Substitutions in a minibinder against a TetR family regulator

The target is a TetR family transcriptional regulator from Actinomycetes.

Target sequence: MSVVADMAMCDNVAVADMCEEEVAVTPEGSTRSGLRERRRRSTRDEISAAALDLFESQGVEATTLEQIARAADVSARTVLRHFPTKEDAALLIHQDFADALEARLARDSGHPPMALLALVYSDVLGTYGTGDGPAARQMLRVCQLMTVSPALHTAGLRLDAEQSKRLVERIAKITGTDPELDLEPRLAVEITTAAVRVALEVWVTRIRRGNPVDARELFTQALRIIHAPPPGE

Starting binder: SSATIEILELKLEIQRLLDQIFEIEREIRRIAEEIDDDDDDEDNEERYREIEEKQEEIERLERRVTDAQFRLRAAIRRLRRS

Computed backbone of the complex, before any changes:
């Protein structure tokens, strides 16, 4: 039961840009206006970074929302508006991944359910590469913390279960099927989620052993294994 | 067998606990959206207290998830030996 498949989107900027359209961008006033808007766009990122830093330095149980708020230079109210719990604050990259999946599904409708999910996951995993980017590093930090924190691991399970339910409902709507009674939407989600989970587990292990490989490529390999015919056919 | 039933019951218990936590998080989000800097401090303090109580409930449920997961792993090991 691994929460590593609760993928993190590596690029919060893309989601933030869609949600936080700047009011005005002027060359002469851009430093003051841009700083306020950049601060607003980065508030979720700053809170999440503060949570991860504190979790790594003093442990998840010893960390309070008030400490996170202070470290991020925001009020406790501001933290709570973004994250109901401290564990959720550390899992921003998982939330952004879930949002990216939903946005991508909203734009596509011409594929069978398995192919659509494979495409969407592949697009998001394309930003992880071999582990060198900021999002990939954030994902690796979260994965490490989950190995030593039952509370953070449970929060990851929660996010995975919630996302899986939403994906099943979305796929059922696209295909005109029943999310509780029909096999297709549930199987499509279960299979692709398992493939992503295993691919990310291997990805993390390969990076830690000094043999990095592209995350998208591992996911593609996982899908080929799932679709391989039995021997002797 | 009784071991297979125990494993199924533990998986169902974990799922129910996660669903309860999810619903409590939805409640926290709703209360947090009601916090308004223009409201008086007593009203906001009550809302923060309500959120804190719900976070404590989540912590209790999380401990139950961890316990159920430990029992599930033990049950699986017993089944593999038989």
């Amino acid at each position: 039961m691994s929460v590593v498949a609760d993928m993190a989107m590596c690029d919060n900027v893309a989601v933030a840009d869609m949600c936080e359209e700047e009011v005005a961008v002027t060359p002469e006033g851009s430093t003051r206006s841009g700083l306020r808007e950049r601060r607003r766009r980065s508030t979720r990122d700053e809170i999440s970074a503060a949570a991860l830093d504190l979790f790594e330095s003093q442990g998840v149980e010893a960390t309070t929302l008030e400490q996170i708020a202070r470290a991020a230079d925001v009020s406790a109210r501001t933290v709570l508006r973004h994250f109901p719990t401290k564990e959720d604050a550390a899992l921003l990259i998982h939330q952004d991944f879930a949002d990216a999946l939903e946005a991508r599904l909203a734009r596509d409708s011409g594929h069978p359910p398995m192919a659509l999910l494979a495409l969407v996951y592949s697009d998001v995993l394309g930003t992880y590469g071999t582990g060198d980017g900021p999002a990939a590093r954030q994902m690796l930090r979260v994965c490490q913390l989950m190995t030593v924190s039952p509370a953070l691991h449970t929060a990851g399970l929660r996010l995975d279960a919630e996302q899986s339910k939403r994906l099943v409902e979305r796929i059922a709507k696209i295909t005109g099927t029943d999310p509780e009674l029909d096999l297709e939407p549930r199987l499509a989600v279960e299979i692709t989620t398992a493939a992503v989970r295993v691919a990310l587990e291997v990805w993390v292990t390969r990076i830690r052993r000094g043999n990095p490989v592209d995350a998208r490529e591992l996911f593609t390999q996982a899908l080929r294994i799932i679709h391989a015919p039995p021997p002797g056919e | 067998s009784s071991a297979t039933i125990e494993i199924l019951e533990l998986k169902l218990e974990i799922q129910r606990l996660l669903d309860q936590i999810f619903e409590i998080e939805r409640e926290i989000r709703r209360i947090a959206e009601e916090i308004d800097d223009d409201d008086d401090d007593e009203d906001n303090e009550e809302r923060y207290r309500e959120i804190e109580e719900k976070q404590e409930e989540i912590e209790r449920l999380e401990r139950r998830v961890t316990d159920a997961q430990f029992r599930l792993r033990a049950a699986i090991r017993r089944l593999r030996r038989s």

All structures and binding outcomes here were predicted by computation, not measured.

Predicted binding deteriorated sharply after L18N/I35K. In the starting design, Leu18 on the binder's first helix lay against target Leu157 and Arg158, while Ile35 in the loop touched target Arg77 and hydrogen-bonded to it through the backbone. The variant could not be placed reliably on the target. Both substitutions replaced hydrocarbon with polar groups, and either could have been responsible. The start remained the incumbent.

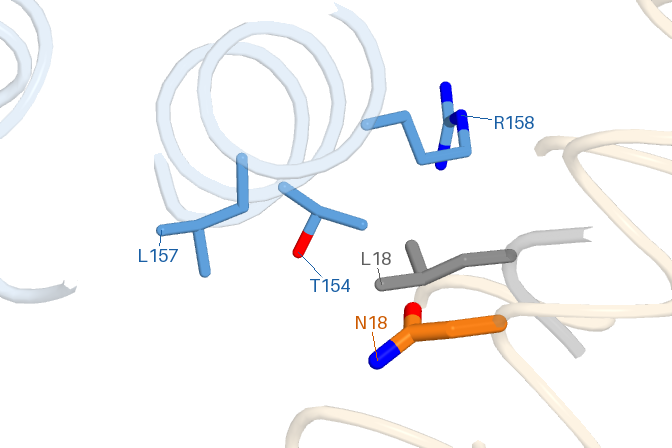
L18N near target Thr154, Leu157 and Arg158, with the old side chain gray, the new one orange and target residues blue. Each close-up shows one of several predicted models, with close polar atoms joined by dashes; the discussion ignores those that don't recur across predictions.

Variant E25V/D39E increased predicted affinity and became the incumbent. Glu25, on the first helix, had formed a salt bridge with target Arg158 but also sat near the like charge of target Asp88. Valine gave up both interactions and kept the contact with target Pro84. Loop position 39 made no lasting contact as either acid. Relief of repulsion is a plausible explanation, although the substitutions were not tested separately.

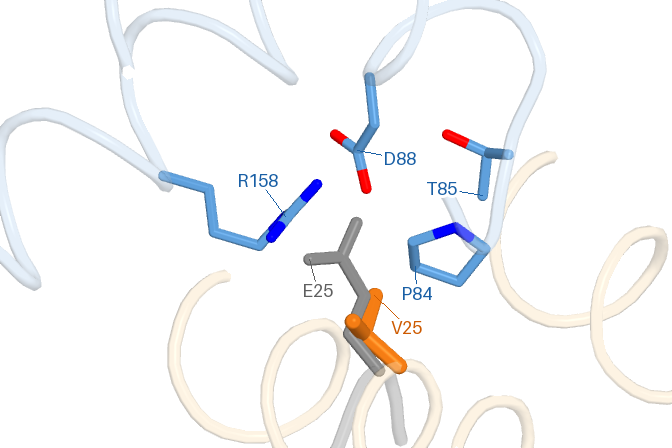
E25V near target Pro84, Thr85, Asp88 and Arg158.

After Q69M, the binder was predicted to hold the target about as tightly as the incumbent, which stayed. Gln69, on the second helix, had only grazed target His153 and Leu157, and methionine merely brushed His153. Extra hydrophobicity apparently offered little at this edge.

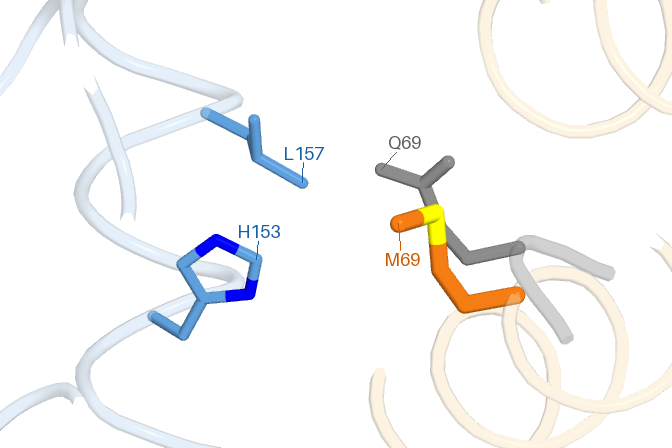
Q69M near target His153 and Leu157.

Y48R yielded a binder expected to grip less firmly, and it was dropped. Tyr48, on the second helix, had rested against target Leu80, whereas arginine found no steady partner. A flexible, charged side chain was probably a poor replacement for a ring covering a hydrophobic surface.

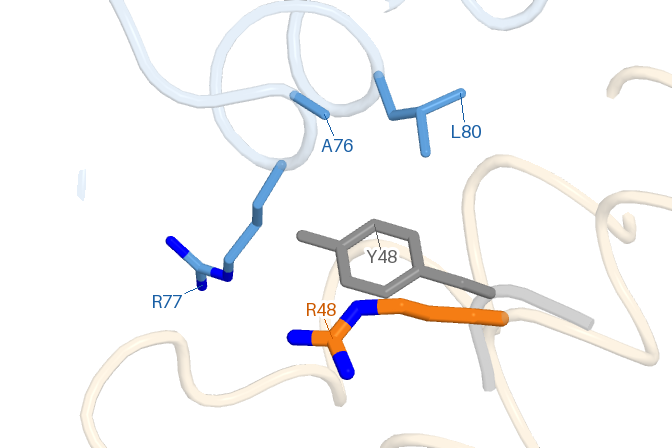
Y48R near target Ala76, Arg77 and Leu80.

Modelled binding improved after E62Y. Glu62, on the second helix, had touched target Ala151 and Thr154 while sitting close to the negative charge of target Glu87. Tyrosine kept those contacts and also lay against Glu87 and Ala155. The neutral ring likely replaced repulsion with useful packing, even though binder Ala32 lost touch with target Leu80 and binder Glu59 now lay near Glu87. This variant became the incumbent.

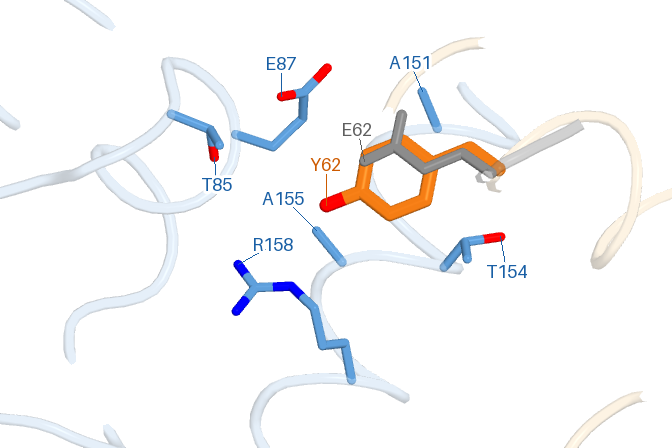
E62Y near target Glu87, Ala151, Thr154 and Ala155.

Variant R29Y/Q69E matched the incumbent in predicted affinity and was not kept. On the first helix, tyrosine met target Pro84 just as Arg29 had. Glu69 gained a hydrogen bond to target His153 and firmer contact with Leu157, but these brought the pair no net benefit.

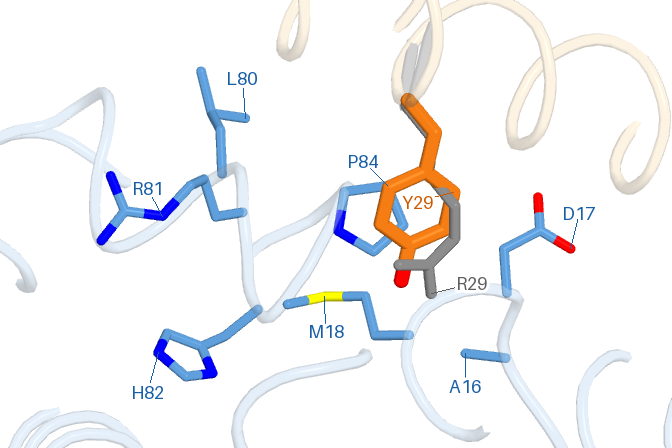
R29Y near target Leu80, Arg81, His82 and Pro84, with the old binder laid onto the new pose.

After L18K/F22H, the binder was predicted to hold on far more loosely, and the incumbent stayed. Leu18 had leaned on target Arg158, and Phe22, one helical turn away, on target Glu162. No trustworthy binding arrangement emerged for the variant. Lysine beside Arg158 might have been repelled, but its effect could not be separated from that of histidine.

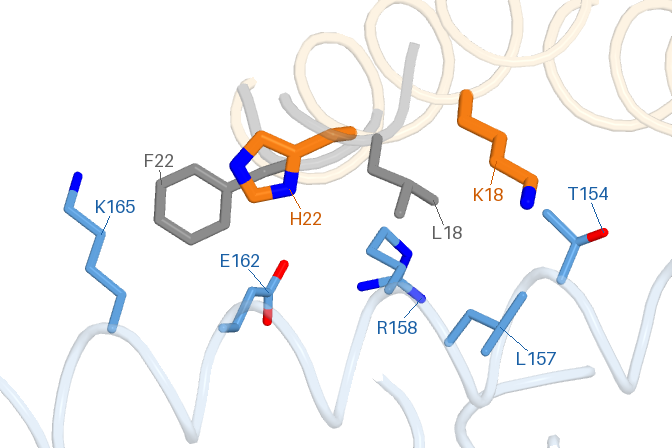
L18K/F22H near target Leu157, Arg158, Glu162 and Lys165.

F22K yielded a binder expected to grip just as firmly, leaving the incumbent in place. Lysine kept the contact with target Glu162 but brought a positive charge near target Lys165, and binder Val25 lost its contact with target Arg158. The aromatic ring was apparently dispensable.

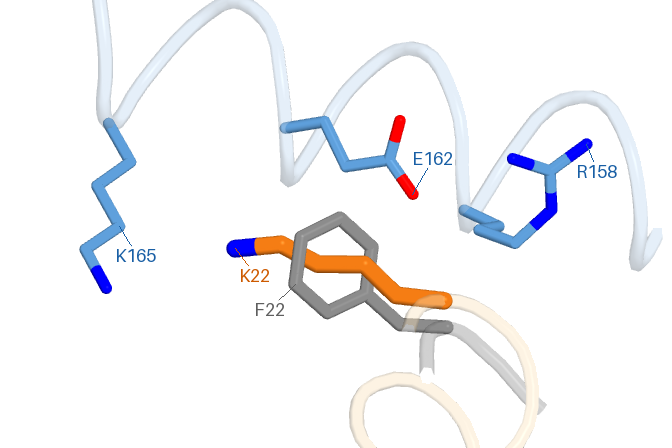
F22K near target Arg158, Glu162 and Lys165.

Computed binding deteriorated greatly after I58L/E59S, and the pair was discarded. Position 58, on the second helix, only skimmed target Thr85 with either side chain. Serine at 59 removed a like-charge pairing with target Glu87 but made no lasting contact, and binder Tyr62 lost target Ala155. These small differences did not explain so large a decline.

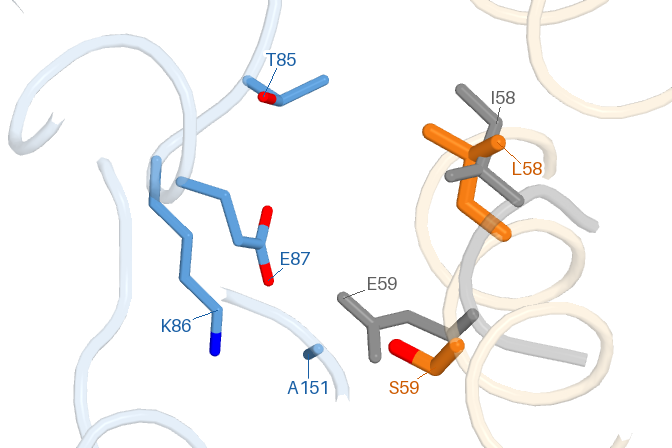
I58L/E59S near target Thr85, Lys86, Glu87 and Ala151.

Variant Q55D/E59S decreased predicted affinity steeply and was also set aside. Gln55, on the second helix, had hydrogen-bonded to the backbone of Pro84 in a target loop. The shorter aspartate, which cannot normally donate such a bond, only grazed target Leu65 and Thr85, and the binder shifted position. Ser59 again had no partner. Since serine appeared in both this decline and the previous one, the lost bond could not be singled out.

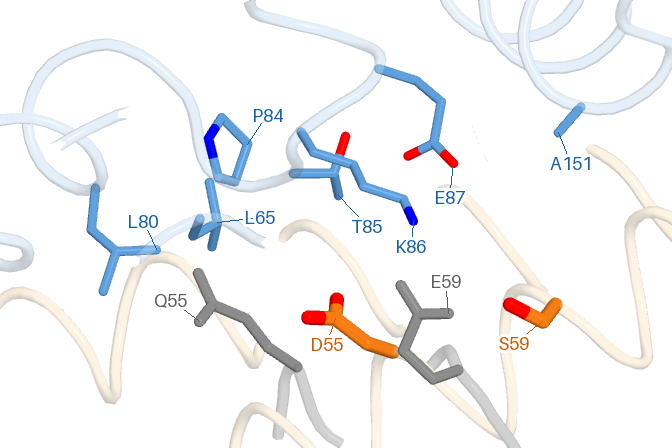
Q55D/E59S near target Leu65, Pro84, Thr85 and Glu87.

After F22R/Q55F, the binder was modelled as holding about as tightly as the incumbent, which was retained. Arg22 behaved like lysine, touching target Glu162 near the like charge of Lys165. Phe55 gave up the backbone hydrogen bond but settled against target Leu65 and Thr85, while binder Glu59 no longer sat near target Glu87. Nonpolar contact may have compensated for the bond.

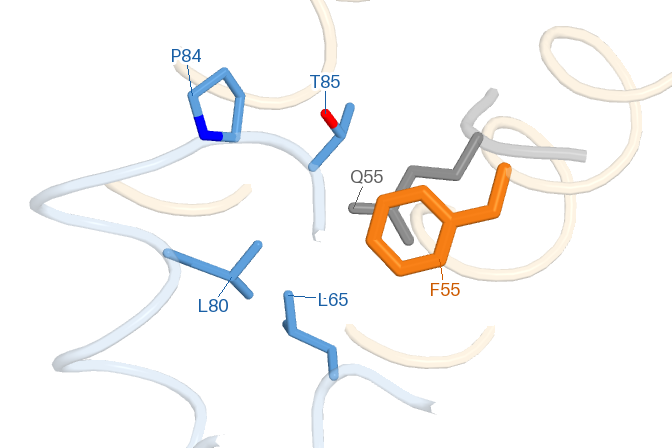
Q55F near target Leu65, Leu80, Pro84 and Thr85.

L18A/D37Q yielded a binder predicted to grip much less firmly, and it was not carried forward. Alanine lost the leucine's contact with target Arg158 and scarcely reached Thr154. In the binder's loop, glutamine gave up the salt bridge from Asp37 to target Arg77. The binder shifted, with its Phe22 meeting Arg158 as its Ile21 left, and its Glu59 pairing with target Lys86. These new contacts apparently could not offset weakening two separate anchors.

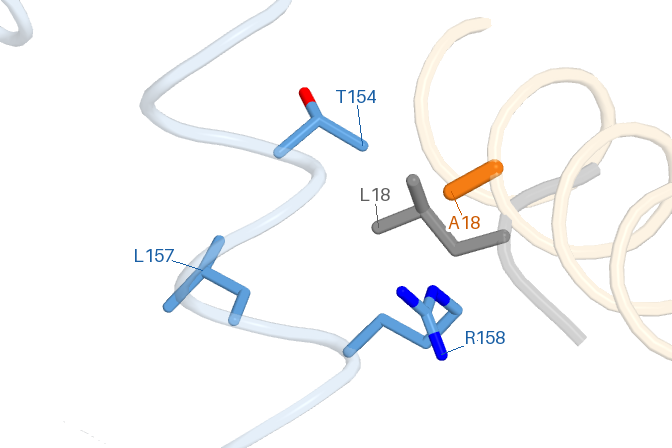
L18A near target Thr154, Leu157 and Arg158.

Predicted binding improved after F22I/E59R, which became the incumbent. Where phenylalanine had met only target Glu162, isoleucine also reached Arg158 and Ala161, suggesting a better fit for a branched aliphatic group along that helix. Arg59 exchanged a like-charge neighbor, target Glu87, for another, target Lys86. The contacts pointed toward position 22, but neither substitution was tested alone.

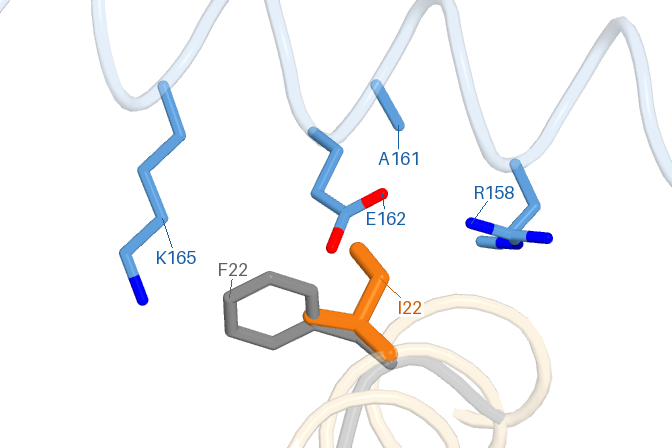
F22I near target Arg158, Ala161, Glu162 and Lys165.

Variant I51V matched the incumbent in computed affinity and did not replace it. On the second helix, valine still reached target Leu80, so the extra carbon of isoleucine seemed unnecessary.

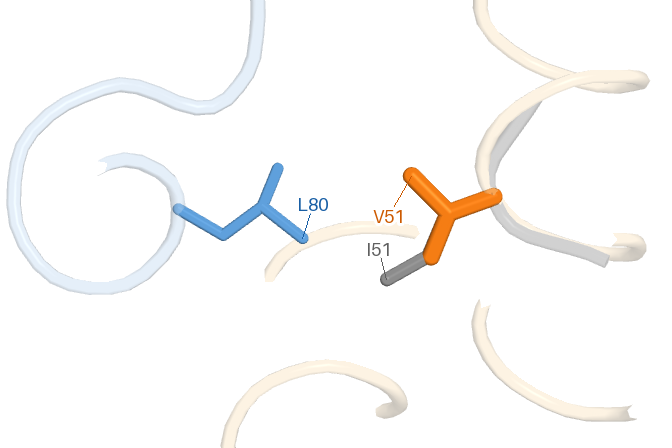
I51V near target Leu80.

After I22K/Q69E, the binder was expected to hold on more loosely, and the incumbent stayed. Lysine kept target Glu162 but lost Arg158 and Ala161, while Glu69 again bonded to target His153 and touched Leu157. Lysine had earlier equalled phenylalanine, which also lacked those contacts, so it plausibly fell short here because isoleucine offered more to lose.

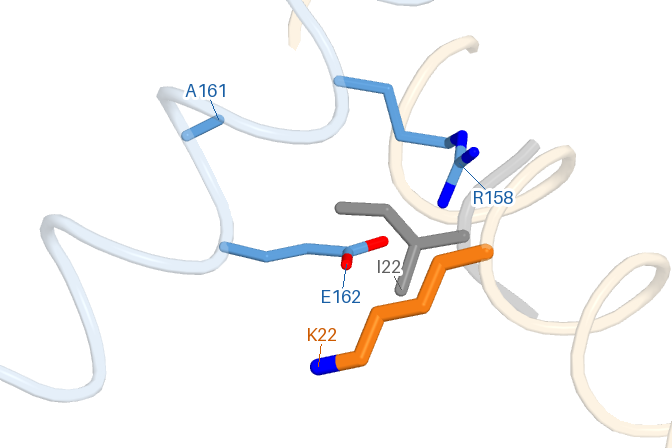
I22K near target Arg158, Ala161 and Glu162.

I22K/Y48F yielded a binder predicted to grip less firmly, and it too was dropped. Phe48 preserved the tyrosine's contacts with target Ala76 and Leu80 and added Arg77, and binder Ala32 regained Leu80. Lys22 again touched only target Glu162, while binder Leu18 lost target Leu157 and binder Val25 lost target Arg158. The losses clustered on the first helix, making lysine the likelier cause without proving it.

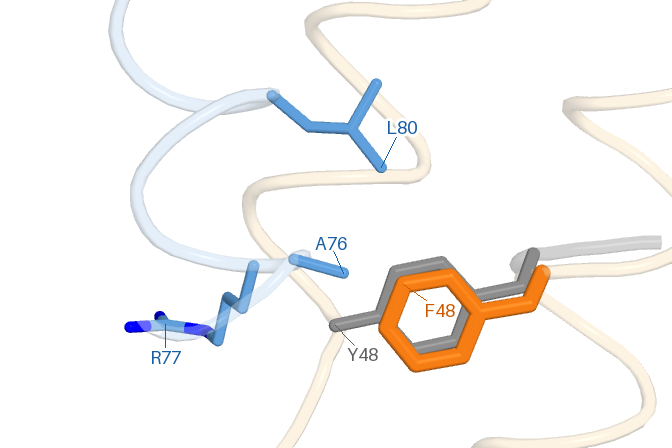
Y48F near target Ala76, Arg77 and Leu80.

Modelled binding deteriorated after L18V/Y48V, so the incumbent stood. Val18 kept target Arg158 but no longer reached Leu157, and Val48 lost both target Ala76 and Leu80. Although hydrophobic, valine was probably too short at one or both positions.

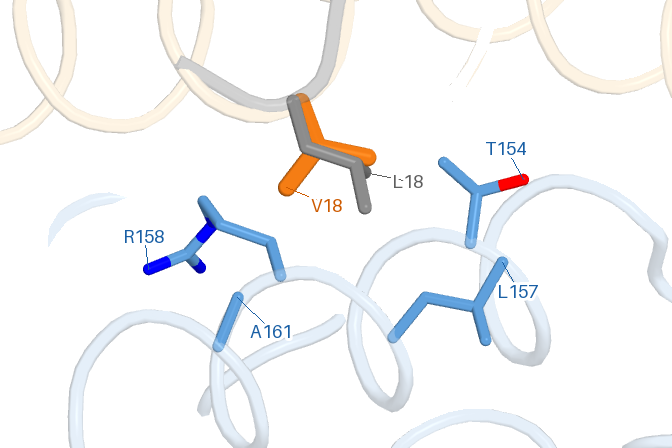
L18V near target Thr154, Leu157, Arg158 and Ala161.

The best design was the last incumbent, F22I/E25V/D39E/E59R/E62Y. It was predicted to bind far better than the start, with a confidently modelled interface.

Final binder: SSATIEILELKLEIQRLLDQIIEIVREIRRIAEEIDDDEDDEDNEERYREIEEKQEEIRRLYRRVTDAQFRLRAAIRRLRRS

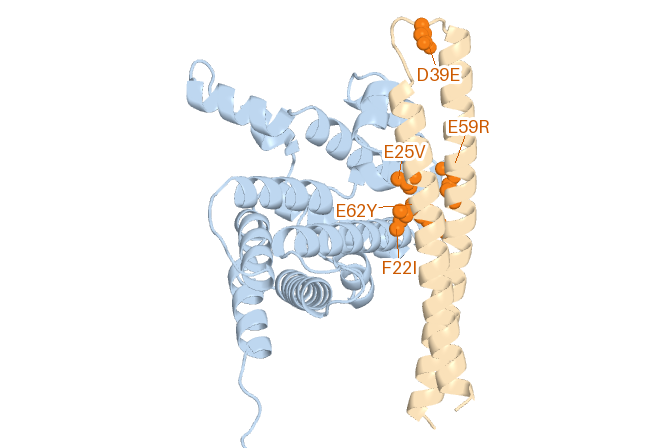
The final complex, with the target pale blue, the binder pale orange and side chains that differ from the start as orange spheres.

Against this target, the predictions favored nonpolar side chains of the right reach. On the binder's first helix, Leu18, Ile21 and Ile22 covered the target stretch from Leu157 to Glu162, while Val25, Ile28 and Arg29 met target Pro84. On the second, an aromatic ring at 48 and a branched aliphatic residue at 51 covered target Leu80, and Tyr62 lay across target Glu87, Ala151, Thr154 and Ala155. The favored design also kept Ile35 and Asp37 at target Arg77, and the hydrogen bond from Gln55 to the target backbone, though a variant with phenylalanine at 55 did equally well. Binder positions 29 and 69 appeared permissive.

The predictions argued against acids at binder positions 25 and 62, near target Asp88 and Glu87, and against arginine at 48. They also disfavored variants with a shorter or polar residue at 18, lysine replacing Ile22, valine at 48, aspartate at 55 or serine at 59, although each of those came with a second substitution that could share the blame.